Editing a minibinder against Mycobacterium tuberculosis Culp5

The target, the probable carboxylesterase Culp5: MPGRFREDFIDALRSKIGEKSMGVYGVDYPATTDFPTAMAGIYDAGTHVEQTAANCPQSKLVLGGFSQGAAVMGFVTAAAIPDGAPLDAPRPMPPEVADHVAAVTLFGMPSVAFMHSIGAPPIVIGPLYAEKTIQLCAPGDPVCSSGGNWAAHNGYADDGMVEQAAVFAAGRLG

The starting binder: MKTEKELRENREFLEALKAGAKGEGKDKFGYMVTINPSKVDFSKLSPEESVQAFKNFFGGKFN

A model of the two together, with the target as the first chain:
């Protein structure tokens, strides 16, 4: 239910920010029919965060992601290029960009153990984002915890975590 | 994967960035929310398929 999750979060956040305007950007992946790549998403997200900070300095950003999307945002907010990344991997965003990000809301982000199990580098949230990041993991979700219940990975829209994240983000917006 | 609404939202966001770059209208854009939804519907996959979807997402470059 990834599409409903997105709209539920957007609606929840809009309901909490009063009369302030809110634009929404969905991170773009290459249009391949086989595999979207994490690198394309990291590059697109990072580029638009940096451009927003530069071009709209009065605006604050809330960065959100679920599952693979949470992984993208985790890498976008990391302080270092992960070991094993391609030579042309996006570099970490300039430190001053963090001042323009109010909150990071991650649902079902792959744990260090999960990333290791699939032969991928760990996702480590950078220190400039750590205190403005909420990480939500459904009980038993094997992607973000030691559990083995894959059905839990699909329950984020229906279990109140969207509201919890929206409250967190709204509190940091103002 | 993107709906018509998502495509419109992205166009509006990018237009706001262009206006900001020209010194126009950027103060009208109080908050920006960047949402990155998963492209995979894990409810339709077995555990093995779900693990493979993550391996594929990272392009196999780390395997």
């Amino acid at each position: 239910m990834p599409g409903r999750f997105r709209e539920d979060f957007i609606d929840a956040l809009r309901s909490k920010i009063g009369e302030k305007s809110m634009g929404v950007y969905g991170v773009d992946y290459p249009a391949t029919t086989d595999f979207p790549t994490a690198m394309a998403g990291i590059y697109d997200a990072g580029t638009h965060v940096e451009q927003t900070a530069a071009n709209c300095p009065q605006s604050k950003l809330v960065l959100g992601g679920f599952s693979q999307g949470a992984a993208v945002m985790g890498f976008v907010t990391a302080a270092a290029i992960p070991d094993g990344a391609p030579l042309d991997a996006p570099r970490p965003m300039p430190p001053e960009v963090a001042d323009h990000v109010a909150a990071v809301t991650l649902f079902g982000m792959p744990s260090v153990a999960f990333m290791h199990s699939i032969g991928a580098p760990p996702i480590v949230i950078g220190p400039l984002y750590a205190e403005k990041t909420i990480q939500l993991c459904a009980p038993g979700d094997p992607v973000c915890s030691s559990g083995g219940n894959w059905a839990a990975h699909n329950g984020y829209a229906d279990d109140g975590m969207v509201e919890q994240a929206a409250v967190f983000a709204a509190g940091r917006l103002g | 994967m993107k709906t018509e609404k998502e495509l419109r939202e992205n166009r509006e966001f990018l237009e706001a960035l262009k206006a900001g770059a020209k010194g126009e209208g950027k103060d009208k854009f109080g908050y920006m929310v960047t949402i990155n939804p998963s492209k995979v519907d894990f409810s339709k996959l077995s555990p093995e398929e779900s693990v493979q979807a993550f391996k594929n997402f990272f392009g196999g470059k780390f395997n």

All structures and changes in binding here were computed from predicted interfaces, and none was measured. In the starting model, the binder's strand, residues 31–36, paired with target S21–Y25 on one side and K60–G64 on the other. Its first helix lay against target R6, Y25 and H48–N55, and its second brought aromatic rings to target F114, I118 and W150. Below, edited residues are the binder's and the residues they contact are the target's. The template is the best design at each step.

Step 1. M32A, I35V and F54W were made together. M32 had touched T52 and L61; I35 had touched R6, F9 and I10; and F54 had sat among S67, Q68, P110, F114, V143 and W150. The predicted interaction was preserved, and the template stayed. A32 lost T52 and V35 lost F9, while W54 added A71, so losses and gains may have cancelled.

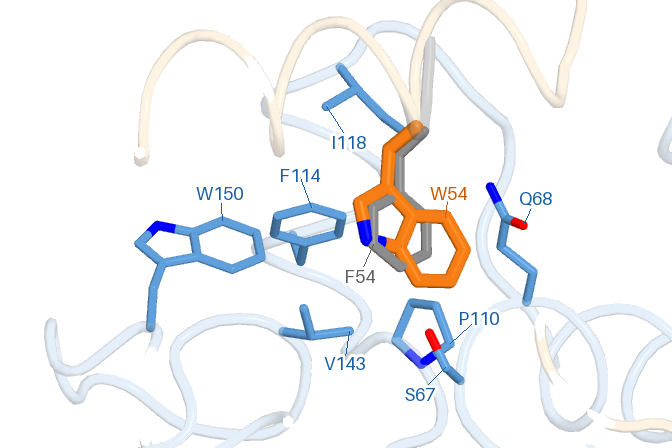
F54W near target F114, V143 and W150, with the old side chain gray, the new one orange and target residues blue. Dashes in these pictures mark polar contacts in a single prediction; the discussion ignores those that don't recur across predictions.

Step 2. N36Q lengthened a residue that lay against V27, V72 and M73 and hydrogen-bonded to Y29 and the G69 backbone. The variant was predicted to bind about equally and was set aside. Glutamine lost the G69 bond but paired with the F66 backbone and kept the packing and the Y29 bond, apparently an even exchange.

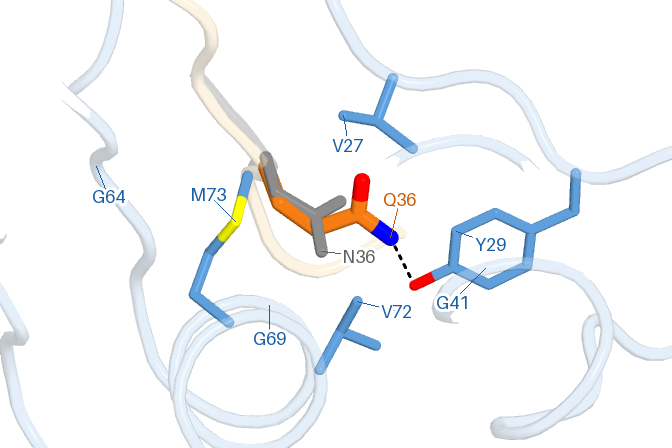
N36Q among target V27, Y29, G69 and M73.

Step 3. L14W replaced a first-helix leucine resting on Y25 and H48. The model gave a hit comparable to the template, which stayed. Tryptophan only grazed H48, suggesting that the leucine's packing had contributed little.

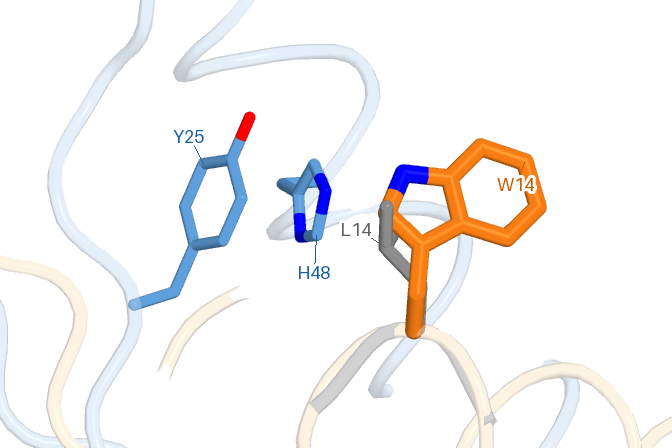
L14W beside target Y25 and H48.

Step 4. M32A, alone this time, shortened the strand methionine touching T52 and L61. It was dropped, with worse predicted binding. Alanine kept the backbone pairing and L61 but could not reach T52, so the long side chain probably mattered. The accompanying edits may have masked this cost in step 1.

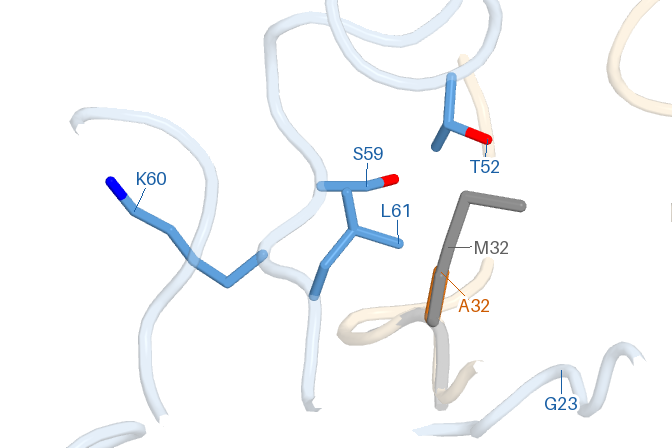
M32A near target T52, K60 and L61.

Step 5. L14D put an acid in place of the leucine against Y25 and H48. Predicted affinity climbed, and this became the template. Aspartate hydrogen-bonded to H48, whose polar ring seemed better served by an acceptor than by leucine or tryptophan.

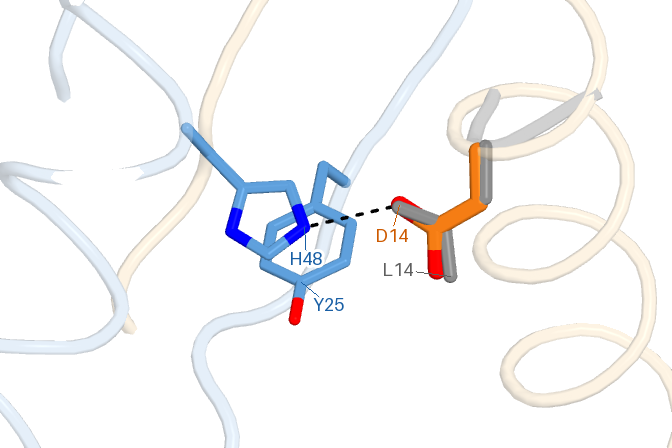
L14D beside target Y25 and H48.

Step 6. G20A, M32A and S50A were combined. Helical G20 had skimmed N55 and C56, M32 now lay against T52, C56 and S59, and second-helix S50 touched W150. The modelled interaction was probably weakened, and none of the edits was kept. A20 settled on N55 and A50 retained W150, but A32 kept only its backbone bonds. Given step 4, that loss was the likeliest cause.

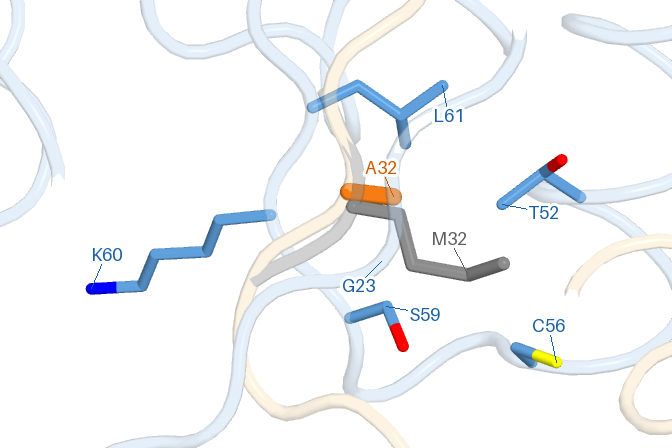
M32A near target T52, C56 and S59.

Step 7. N36A removed the amide that bonded to Y29 and G69 at the strand's end. The variant was predicted to bind worse and was discarded. Alanine touched V27, G69, V72 and M73, but this packing apparently did not repay the loss of those bonds and of the backbone pairing with F66.

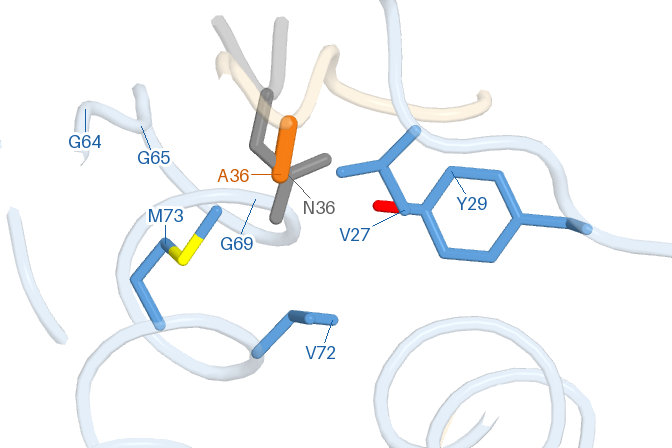
N36A among target V27, Y29, G69 and V72.

Step 8. Y31F took the hydroxyl off the strand's first residue, which touched I17, K20, M22 and L173. In the model it was probably a weaker hit, so the template stayed. The ring exchanged M22 for K60 and the backbone pairing held; these contacts offered no clear explanation.

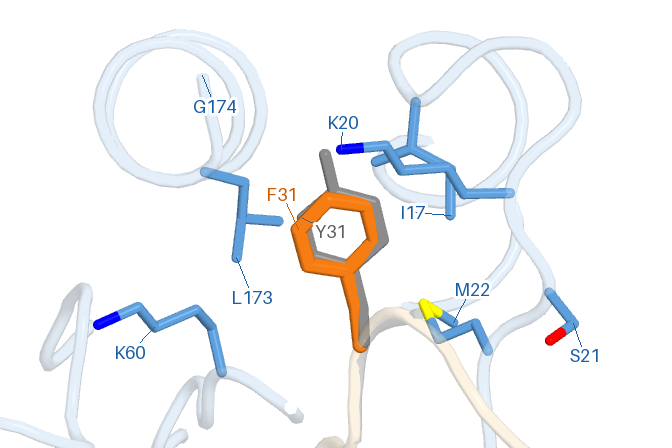
Y31F among target I17, K20, M22 and L173.

Step 9. N10D charged a first-helix residue that lay on Y25 and G26 and bonded to the G26 backbone. It was dropped, with far worse predicted binding. Aspartate retained Y25 and a bond to G26, but binder K2 lost its V27 bond and D28 salt bridge. A partly buried carboxylate near target D28 may have been costly.

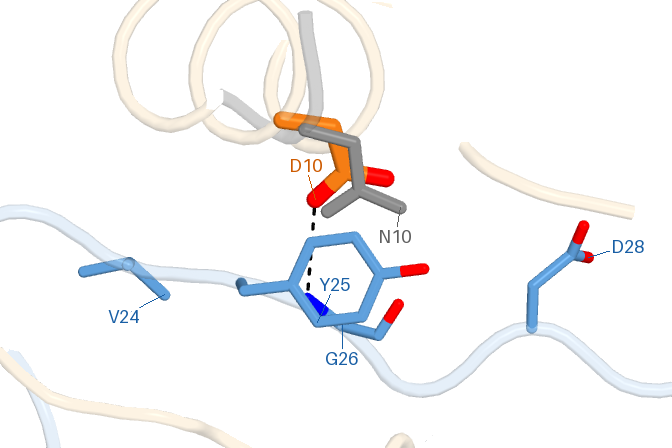
N10D near target Y25, G26 and D28.

Step 10. P37D replaced a loop proline just past the strand, only loosely touching P2, R6, F66 and G69. Computed affinity rose, and the edit joined L14D in the template. Aspartate lay against G3 and F5 and bonded to the backbones of G3 and R6. It plausibly capped the start of that target helix, where free backbone NH groups favor a negative charge.

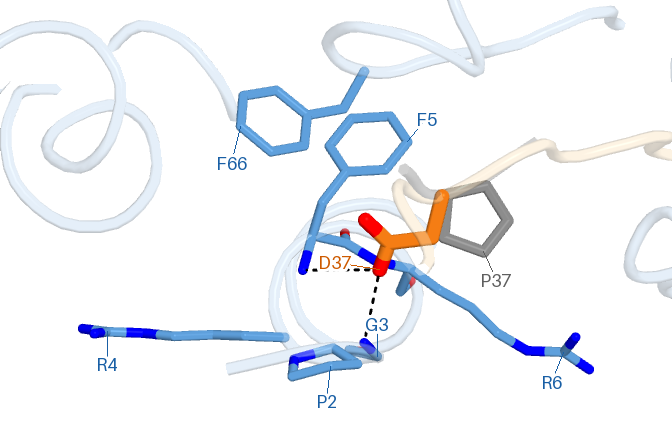
P37D near target G3, F5 and R6.

Step 11. F29Y, M32A and I35V came together. Loop residue F29 had touched S21–G23; M32 had touched T52, C56 and S59; and I35 had touched F5, R6, F9 and G64. The predicted interaction was weakened, and the template stayed. Their backbone bonds survived, but the new tyrosine lost S21, A32 lost its packing and V35 rested only on R6. Thinner packing was the likely cause, though each edit's share was unresolved.

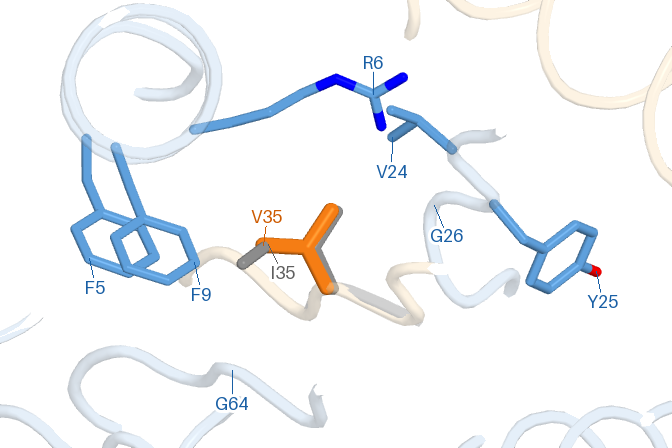
I35V near target F5, R6 and F9.

Step 12. D37G removed the carboxylate bonded to the G3 and R6 backbones. The variant was expected to bind worse and was not kept. Glycine made backbone bonds to Y29 and G69 instead. This suggested that step 10 had gained from the aspartate itself, beyond the removal of proline.

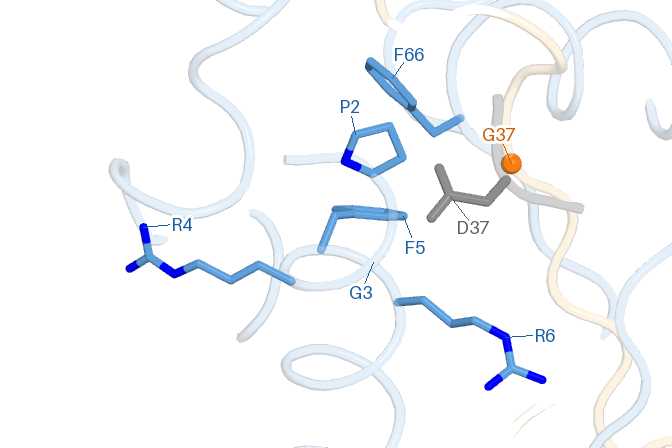
D37G near target G3, R4 and R6.

Step 13. Y31I put a branched side chain where the ring had met I17, K20, M22, K60 and L173. It was a comparable hit in the model, and the template stayed. Isoleucine kept the backbone pairing and all those neighbours except K60, so an aromatic ring seemed dispensable.

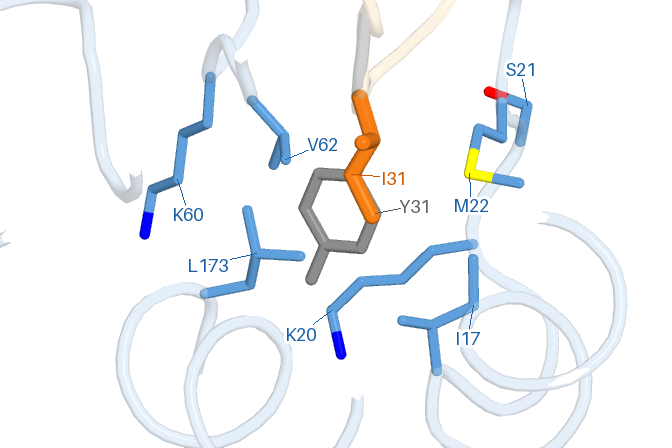
Y31I among target I17, M22, K60 and L173.

Step 14. G30Q, Y31I and N36A were combined. Loop residue G30 had made backbone bonds to S21 and K60, Y31 lay in the I17/L173 patch, and N36 bonded to Y29 and G69. With slightly better predicted binding, this was a keeper and became the template. Q30 added packing against K20 and a side-chain bond to the S21 backbone, I31 held the patch, and A36 lost the amide's bonds but, unlike in step 7, stayed paired with F66. Glutamine may have helped, but it was never tried alone.

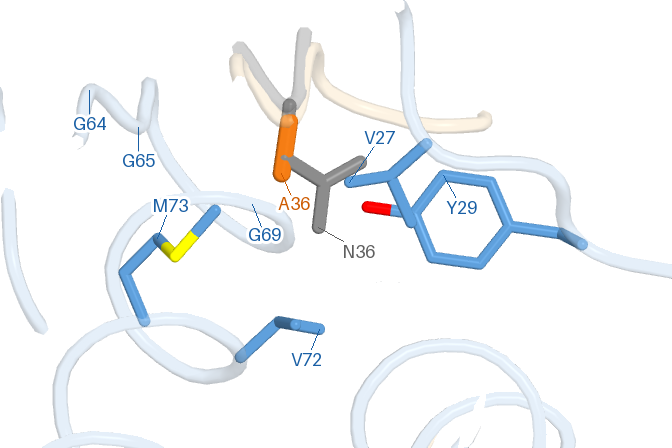
N36A among target V27, Y29, G69 and M73.

Step 15. A36M enlarged the alanine touching V27, G69 and M73. Predicted affinity was preserved, and alanine stayed. Methionine reached Y29 and V72 but gave up M73, so the extra bulk seemed mainly to redistribute the packing.

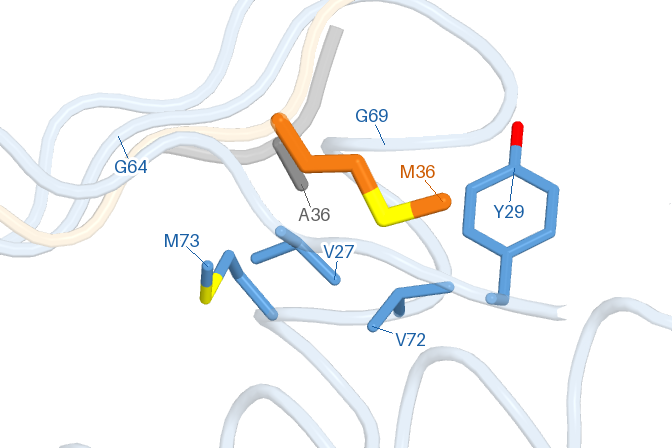
A36M among target Y29, V72 and M73.

Step 16. Q30K, I31Y and I35V were made together. Q30 had engaged K20 and S21, I31 the I17/L173 patch, and I35 the surface of R6, F9 and G64. The modelled interaction was about unchanged, and the template stayed. K30 and Y31 both met E19 instead of K20, while V35 traded F9 for F66. Placing lysine near an acid may have offset the loss of glutamine's bond.

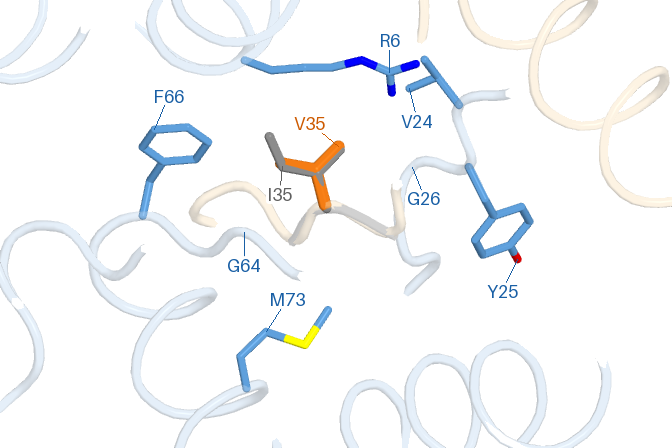
I35V near target R6, G64 and F66.

Step 17. M32E put a charge where methionine lay against T52, C56 and S59. The variant was predicted to bind worse and was dropped. Glutamate kept T52 and the backbone pairing but lost C56 and S59. As with alanine, the likely problem was the loss of a long nonpolar side chain, perhaps compounded here by the cost of desolvating an acid.

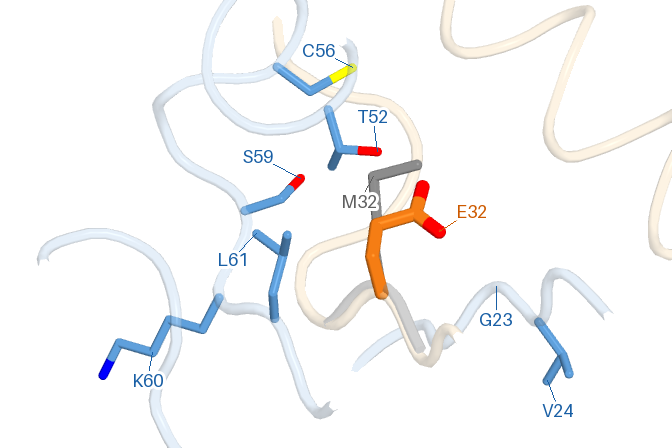
M32E near target T52, C56 and S59.

The best design came from step 14. It carried L14D, G30Q, Y31I, N36A and P37D, had a confidently modelled interface, and was predicted to bind far better than the start.

Its sequence: MKTEKELRENREFDEALKAGAKGEGKDKFQIMVTIADSKVDFSKLSPEESVQAFKNFFGGKFN

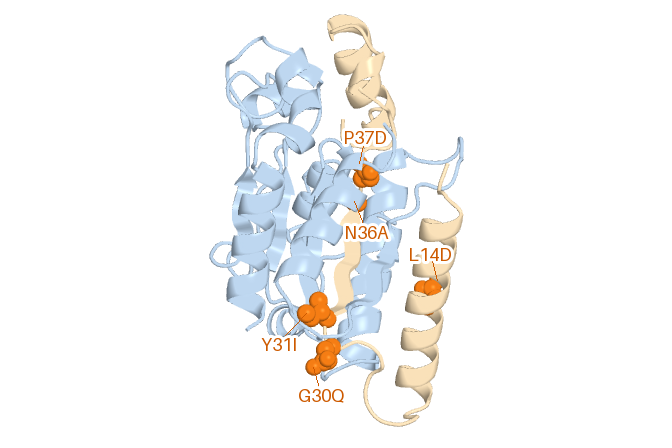
The final complex, with the target pale blue, the binder pale orange and side chains that differ from the start as orange spheres.

The predictions favored a binder strand paired along both edges, with methionine at position 32 against target T52, C56 and S59. The clearest gains came from aspartates with specific partners: binder 14 with target H48, and binder 37 with the target backbone around G3. Binder F54, F57 and F58 supplied broad aromatic packing, though none was tested alone. Position 31 accepted tyrosine or isoleucine, and probably suited phenylalanine less. Position 36 accepted either amide, while alanine and methionine were tolerated in the later template carrying Q30, I31 and D37. The predictions disfavored alanine or glutamate at 32, glycine at 37, alanine at 36 as a lone edit and, most strongly, aspartate in place of binder N10.